# A Nanobody on a Mixed Strand-and-Helix Surface: HPF/RaiA Family Protein

A binding site that is neither greasy nor uniformly charged poses an awkward chemical problem. The site here, on an HPF/RaiA family ribosome-associated protein from a Planctomycetota bacterium, sets short nonpolar patches among histidines, hydroxyls and charges of both signs. A binder must cover the nonpolar parts without stranding the polar ones.

Target, the ribosome-associated protein: MHIQFNTDSSIEGRDTLFASFRPDIEKTLERFSEHLTRLEIHVSDVNGDKKADDDVHCTLEARREGKKPNVVTNQAANPRQAVLGAVDKLKRSLESDLGRERDKARR

Binder, the nanobody that serves as the first parent sequence: DVQLVESGGGLVNPGGSLRLSCAASGRISSTPLMGWFRQAPGKEREFVVAIIGNITFYDAVSLEGRFTISRDNAKNTVYLQINSLRPEDTAVYYCASTAGDISGYYDDPEYYDYWGQGTLVTVSS

The two are predicted to dock like this:
Amino acid sequence: MHIQFNTDSSIEGRDTLFASFRPDIEKTLERFSEHLTRLEIHVSDVNGDKKADDDVHCTLEARREGKKPNVVTNQAANPRQAVLGAVDKLKRSLESDLGRERDKARR
Amino acid sequence: DVQLVESGGGLVNPGGSLRLSCAASGRISSTPLMGWFRQAPGKEREFVVAIIGNITFYDAVSLEGRFTISRDNAKNTVYLQINSLRPEDTAVYYCASTAGDISGYYDDPEYYDYWGQGTLVTVSS
């Protein structure tokens, strides 16, 4: 599984930040590693109805061979919480997708 | 709830350009996925581009770089710049938005919760 980590100009220390939570990402998604070809992680500040201090936003794009990309979003107070929350949502989405695919294949 | 109003459509010569706008109002979530779709006469609605935050999603091969999406967060407005217009770009262009945080597929019209009325783009032949 290839992981690409991106930030916008408002988020400092991209490489250090990624190194700090890469092991947690890999552990959380370990059982899906044979299904995922690529994971793109985007972290930024996002305008909206929330204050800037709480507006760190993560978008994940997860690719599986022969499947459309899955997109997950999460918002939190800091980059670590935003990313790891999004990864947990992705884990749940993948569990659901693979469960349906397994049920369909058994028919 | 959310209302989406498209504007900027019209009649244009081949090779011309248009800038479409999609203004969002109402109870707008902090990070909606915003998308552009189009429907030509007698055809199914098709995905053009989408944006969430500063991240764009589009089929670069089929659009050949002629379509650019951008966002003005202060105005809750998304823009679609269409360059080098061709007669096959003639369609009603629809803006769409999700209600909240997403987990799914940006090119599926059933994934979007809110839709505008559309703006007609006609490219003369």
């Amino acid at each position: 599984m290839h992981i690409q980590f991106n930030t916008d100009s408002s988020i400092e220390g991209r490489d250090t930040l990624f190194a700090s939570f890469r092991p947690d990402i890999e552990k959380t998604l370990e059982r899906f590693s044979e299904h995922l070809t690529r994971l793109e992680i985007h972290v930024s500040d996002v305008n909206g109805d929330k204050k800037a201090d709480d507006d760190v936003h993560c978008t994940l794009e997860a690719r599986r061979e022969g499947k459309k990309p899955n997109v997950v979003t999460n918002q939190a107070a800091n980059p670590r919480q935003a990313v790891l929350g999004a990864v947990d949502k992705l884990k749940r989405s993948l569990e659901s997708d693979l469960g349906r695919e397994r049920d369909k294949a058994r028919r | 709830d959310v209302q989406l109003v498209e504007s900027g459509g019209g009649l244009v010569n081949p090779g011309g350009s248009l800038r479409l706008s999609c203004a969002a109002s109402g109870r707008i979530s902090s990070t909606p996925l915003m998308g552009w779709f189009r429907q030509a006469p007698g055809k199914e609605r098709e995905f053009v581009v989408a944006i969430i935050g500063n991240i764009t999603f589009y089929d670069a091969v089929s659009l050949e770089g002629r379509f650019t999406i951008s966002r003005d967060n202060a105005k809750n407005t998304v823009y679609l710049q269409i360059n080098s217009l061709r007669p096959e770009d003639t369609a009603v262009y629809y803006c769409a938005s999700t209600a909240g945080d997403i987990s799914g597929y940006y090119d599926d019209p059933e994934y979007y919760d809110y839709w505008g009325q559309g703006t007609l783009v006609t490219v003369s032949s």

Both chains are numbered sequentially, so nanobody positions do not follow antibody numbering schemes. The target's strands contribute His42, Ser44, His57, Thr59, Glu61 and the run from Asn70 to Thr73. Loops add Val46, Lys68 and Pro69, and a helix presents Lys89, Ser93 and Asp97.

All structures and binding effects described here are computed estimates; none has been tested at the bench. Each mutant is compared with the parent sequence of the moment, and its mutations are carried forward only if predicted binding improves.

## CDR1 and the later part of CDR3

The first mutant combines T31K in CDR1 with D107P in CDR3. The model finds no dependable placement for the parent sequence, so no contacts can be assigned to Thr31 or Asp107. For T31K with D107P, binding to the target is predicted to be lower, and the parent stays. The mutant has no dependable placement either, so the contacts offer no explanation and the two mutations cannot be separated.

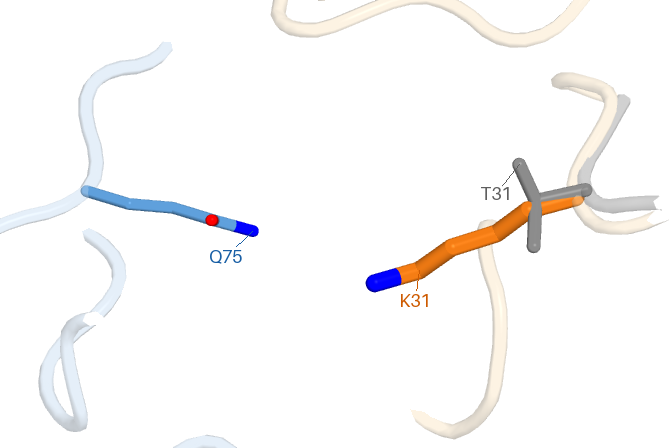
T31K near the target's Gln75, with the old side chain in gray, the new one in orange and the target in blue. Each close-up shows one of several predicted models, with close polar atoms joined by dashes; a bond that most other predictions lack is treated as absent in the text.

The next mutant carries Y111L, late in CDR3. Tyr111 also starts without a contact that can be trusted. By the model's estimate, Y111L appears to boost binding, and it enters the parent sequence. A usable placement now emerges, with Leu111 lightly touching the target's Val71. A nonpolar side chain is a plausible neighbor for valine, though so slight a contact may not account for the whole gain.

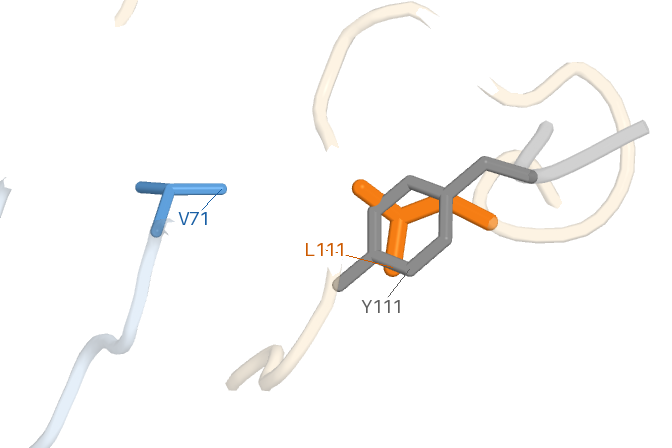
Y111L beside the target's Val71.

Y106K changes a CDR3 tyrosine that, in the parent, lies against the target's Pro69 and Val71. There is reason to expect, from the model, that Y106K makes binding to the target weaker; the parent is retained. No reliable contacts remain for Lys106. The likely reason is that a charged, flexible lysine suits this nonpolar pair less well than an aromatic ring.

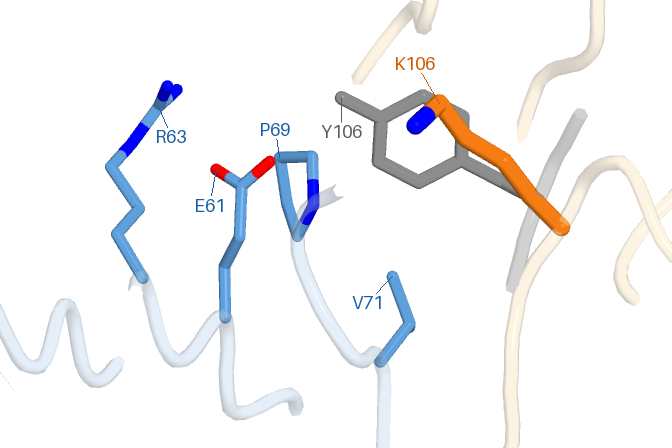
Y106K in the neighborhood of the target's Glu61, Arg63, Pro69 and Val71.

## Facing the Val71 to Thr73 strand

One mutant joins I102T and D107Y, both in CDR3. In the parent, Ile102 packs against the target's Val71 and Thr73 and forms backbone hydrogen bonds with Thr73, while Asp107 makes a salt bridge with Lys68. For I102T with D107Y, binding to the target is predicted to be steady, so neither mutation is carried forward. Thr102 keeps the backbone bonds but loses the side-chain packing; Tyr107 still covers Lys68 without the salt bridge. New contacts from the binder's Ile52 to His57 and Thr73, and a salt bridge from Asp59 to Lys68, may offset what is lost.

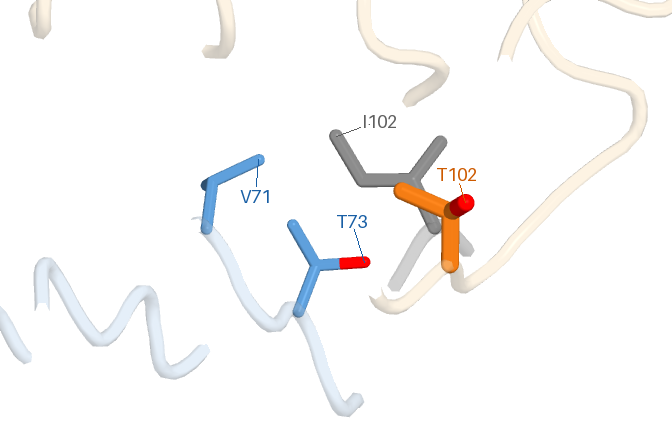
I102T opposite the target's Val71 and Thr73.

S30R in CDR1 is then paired with I102N in CDR3. Ser30 rests on the target's Gly48, and Ile102 has the strand contacts just described. As modelled, S30R with I102N appears to be neutral for binding, and the parent is unchanged. The binder shifts on the surface: Arg30 reaches Asp45 and Asn47, and the binder's Arg27 forms a salt bridge with Asp55. Asn102 keeps only its backbone bonds to Thr73, and Asp101 loses its contacts there. The new polar contacts possibly balance the lost ones.

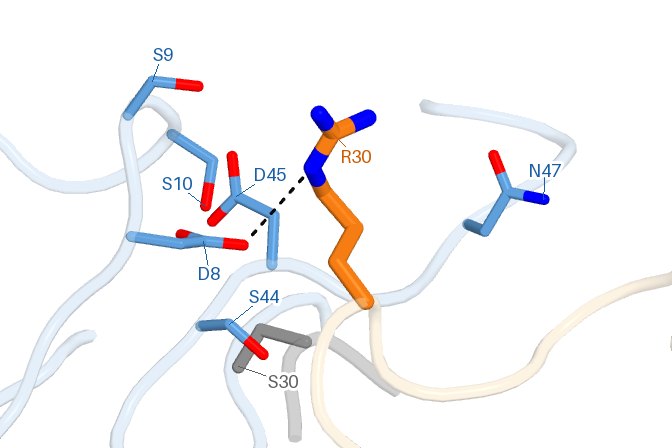
S30R among target residues Asp8, Ser9, Ser10, Ser44, Asp45 and Asn47.

I52Y in CDR2 and D101S in CDR3 come together next. Ile52 grazes the target's Thr59 and Thr73. Asp101 does more, with a hydrogen bond to Thr73, packing on Thr73 and Asn74, and a salt bridge with Lys89. There is reason to expect, on computed grounds, that I52Y with D101S makes binding to the target far weaker; the parent stands. The model loses its grip on a placement. One possible reason is that serine has no charge to offer Lys89, but the larger Tyr52 could equally be at fault.

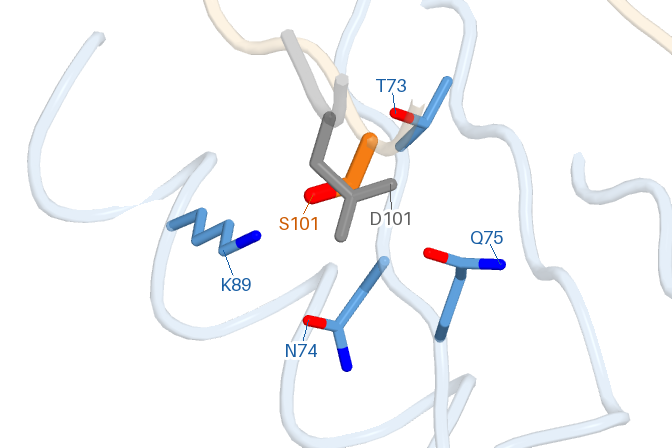
D101S near the target's Thr73, Asn74, Gln75 and Lys89.

## CDR2 and the center of CDR3

G53E and S103T are tried together. Gly53, in CDR2, has no lasting contact with the target, while Ser103, in CDR3, brushes Asn70, Val71, Val72, Lys89 and Ser93. For G53E with S103T, binding to the target is predicted to be higher, and both mutations join the parent sequence. Glu53 hydrogen-bonds to the target's Ser44, and Thr103 settles on Val72. The binder's Thr31 also gains contact with Val46. A polar side chain where glycine had none may help, but the pair shares the credit.

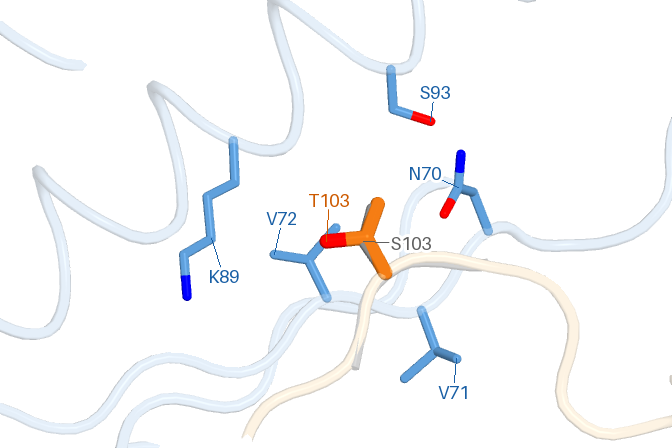
S103T by the target's Asn70, Val71, Val72, Lys89 and Ser93.

S29H in CDR1 accompanies G104L in CDR3. Ser29 only skims the target's Asp49, while Gly104 forms a backbone-to-backbone hydrogen bond with Val71. By computed ranking, S29H with G104L appears to compromise binding severely, so the parent is kept. No placement can be trusted for the mutant. Leucine may crowd a spot where glycine has no side chain, although S29H is not ruled out as a contributor.

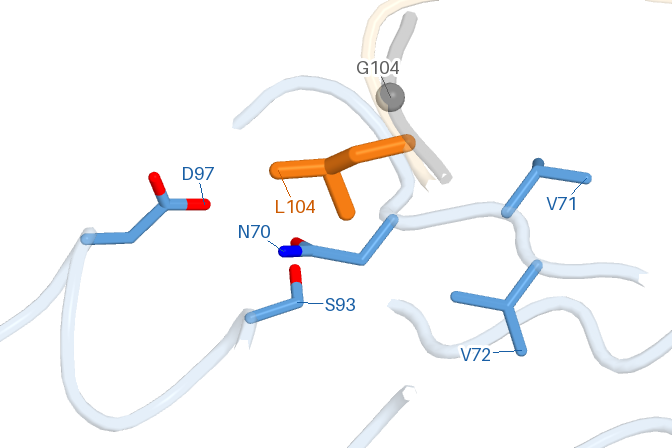
G104L close to the target's Asn70, Val71, Val72, Ser93 and Asp97.

G104E returns to the same glycine, now alongside Y105F. Tyr105 packs on the target's Lys68, Pro69 and Asn70 and hydrogen-bonds to Asp97. There is reason to expect, in the model's terms, that G104E with Y105F makes binding to the target much weaker; neither is adopted. Again the placement dissolves. The added bulk at position 104 is a plausible cause, but the loss of tyrosine's hydroxyl at 105 is not isolated from it.

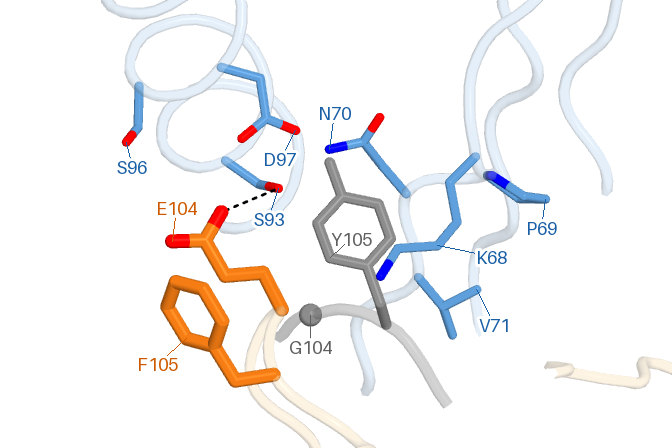
G104E and Y105F near target residues Lys68, Pro69, Asn70, Val71, Ser93, Ser96 and Asp97.

## Outer CDR2 and the flanks of CDR3

Y58R stands alone, at a CDR2 position where Tyr58 makes no steady contact with the target. For Y58R, binding to the target is predicted to be higher, and the mutation becomes part of the parent sequence. Arg58 makes no steady contact either. The contacts therefore leave the improvement unexplained.

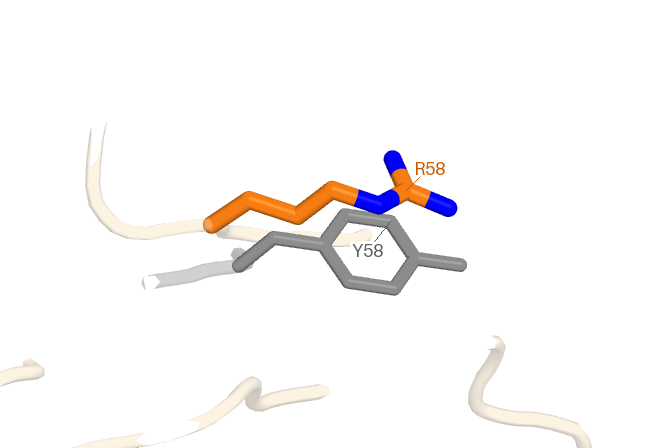
Y58R, with no target residue close enough to be drawn.

A99T and D107S flank the middle of CDR3. Ala99 has no steady contact with the target; Asp107 packs on Lys68 and pairs with its charge. On the model's evidence, A99T with D107S appears to boost binding, and both are carried forward. Thr99 still touches nothing, and Ser107 merely brushes Lys68. Asp101 gives up hydrogen bonds to Thr73 and to the backbone of Gln75, and Ile102 leaves Val71, while Tyr106 gains a hydrogen bond to Glu61. That new bond may contribute, but neither mutation can claim the gain.

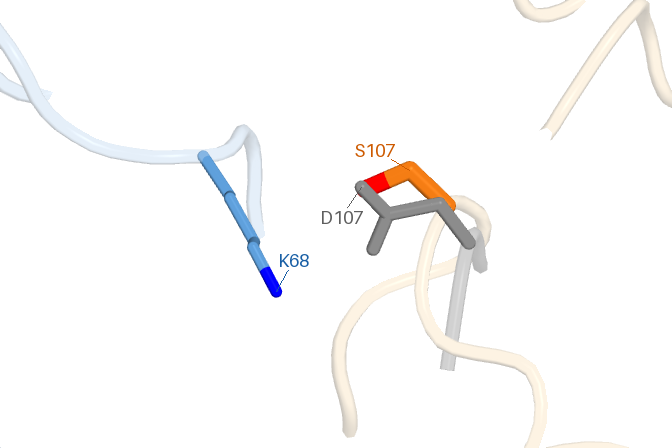
D107S beside the target's Lys68.

G104D tests Gly104 without a companion mutation. The glycine still shares its backbone hydrogen bond with the target's Val71. There is reason to expect, again by prediction, that G104D makes binding to the target far weaker, and the parent is unchanged. No credible placement survives. As only this residue changes, the loss belongs to it, and the likely reason is that any side chain here is too much.

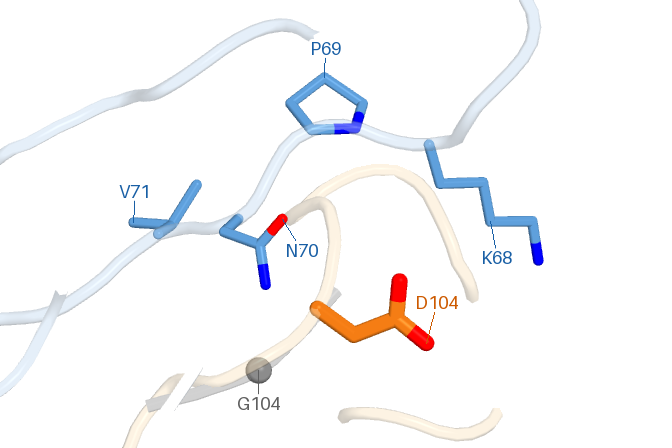
G104D against the target's Lys68, Pro69, Asn70 and Val71.

## Around Lys68, Asp97 and the neighboring strand

I55N in CDR2 is combined with Y105E in CDR3. Ile55 packs on the target's His42 and Thr59; Tyr105 covers Lys68, Pro69, Asn70 and Asp97, with a hydrogen bond to Asp97. For I55N with Y105E, binding to the target is predicted to be far lower, and the parent remains. Asn55 keeps His42 but loses Thr59, while Glu105 only skims Lys68, Pro69 and Asn70. Repulsion between Glu105 and the nearby acid Asp97 may contribute, though the share of each mutation is unknown.

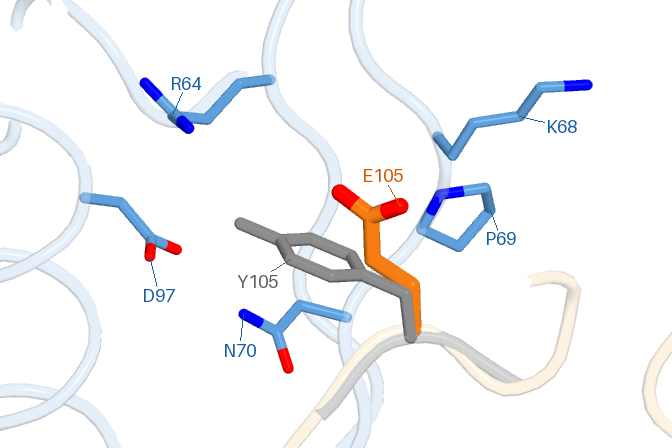
Y105E near the target's Arg64, Lys68, Pro69, Asn70 and Asp97.

S30F in CDR1 is paired with Y105N in CDR3. Ser30 barely meets the target's Val46, and Tyr105 has the broad contacts described above. In the computed comparison, S30F with Y105N appears to compromise binding, so the parent is retained. Phe30 covers His57 and Gln75, but Thr31 loses His57 and Asn105 keeps only Lys68. The new aromatic contacts evidently do not compensate, and the pair leaves the cause unresolved.

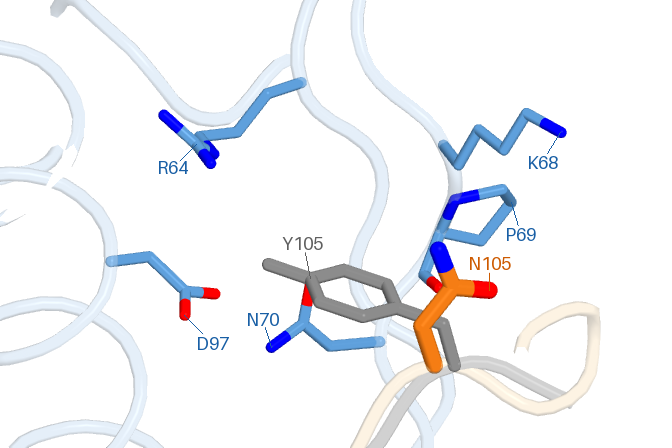
Y105N near target residues Arg64, Lys68, Pro69, Asn70 and Asp97.

I102V alters the strand-facing isoleucine alone. Ile102 now packs on the target's Thr73 and holds it with backbone hydrogen bonds. There is reason to expect, from the modelled complex, that I102V makes binding to the target neither stronger nor weaker; it is not carried forward. Val102 keeps those bonds and adds packing on Val71. The two side chains are similarly nonpolar, which probably explains the small effect.

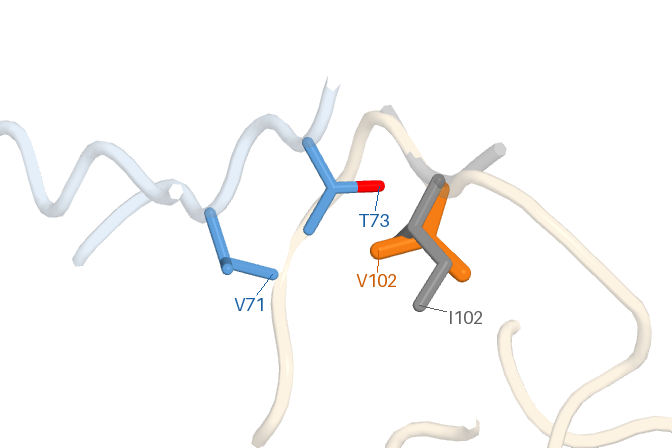
I102V facing the target's Val71 and Thr73.

I102P and Y105Q change two CDR3 positions at once. Ile102 and Tyr105 have the same contacts in the parent as before. For I102P with Y105Q, binding to the target is predicted to be higher, and both mutations are adopted. Pro102 packs on Val71 and Thr73 and keeps a backbone-to-backbone bond with Thr73. Gln105 retains Lys68 but gives up Asp97. Thr31 gains a hydrogen bond to Gln75 and Asp101 one to Thr73, while Glu53 loses Ser44. Val102 makes similar packing contacts without a predicted gain, so that packing alone is unlikely to be the explanation.

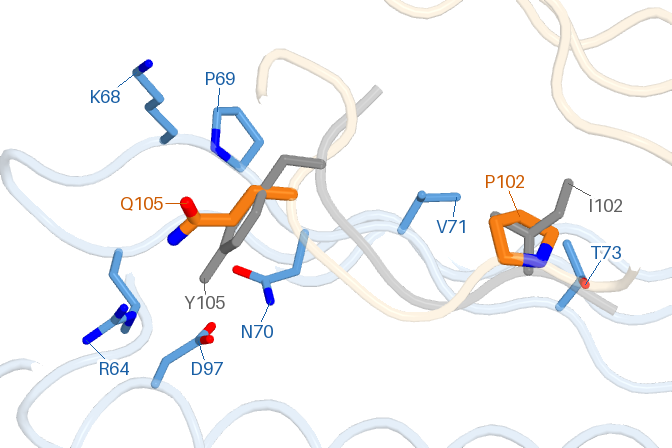
I102P and Y105Q near the target's Arg64, Lys68, Pro69, Asn70, Val71, Thr73 and Asp97.

This last mutant is the overall best, with predicted binding far stronger than that of the original nanobody.

Best design: DVQLVESGGGLVNPGGSLRLSCAASGRISSTPLMGWFRQAPGKEREFVVAIIENITFRDAVSLEGRFTISRDNAKNTVYLQINSLRPEDTAVYYCASTTGDPTGQYSDPELYDYWGQGTLVTVSS

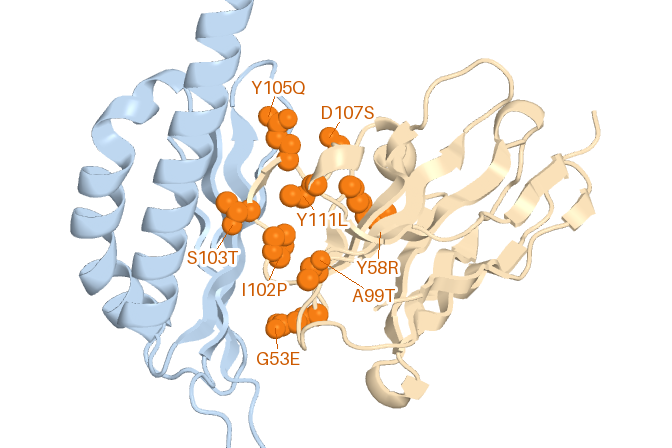
The whole complex, with the target in pale blue, the binder in pale orange and the side chains that differ from the start as orange spheres.

## What this target wants from a binder

The predictions favor a CDR3 that lies along the target's Val71 to Thr73 strand. Position 104 should stay glycine: Leu, Glu and Asp all coincide with large predicted losses, and Asp does so alone. Position 106 favors an aromatic residue over lysine, and Tyr106 reaches Glu61, Pro69 and Val71 in the best design. Position 101 is best left as Asp, which meets Thr73, though the evidence against Ser comes from a paired mutation.

Position 102 is tolerant. Valine alone is neutral, Thr and Asn are neutral in pairs, and Pro appears in a favorable pair; backbone bonding to Thr73 persists throughout. At 105, Gln is acceptable beside Pro102, whereas Phe, Glu and Asn occur only in unfavorable pairs. The salt bridge from Asp107 to Lys68 seems dispensable, since Ser107 belongs to a favorable pair.

In CDR2, nonpolar Ile52, Ile55 and Phe57 cover the strands around His42, Thr59 and Thr73, and a polar Glu53 can reach Ser44 or His57. Leu111 and Arg58 are each favored on their own, the latter for no visible reason. The predictions advise against adding bulk at 104 or a charge at 106, and suggest caution with an acid near Asp97.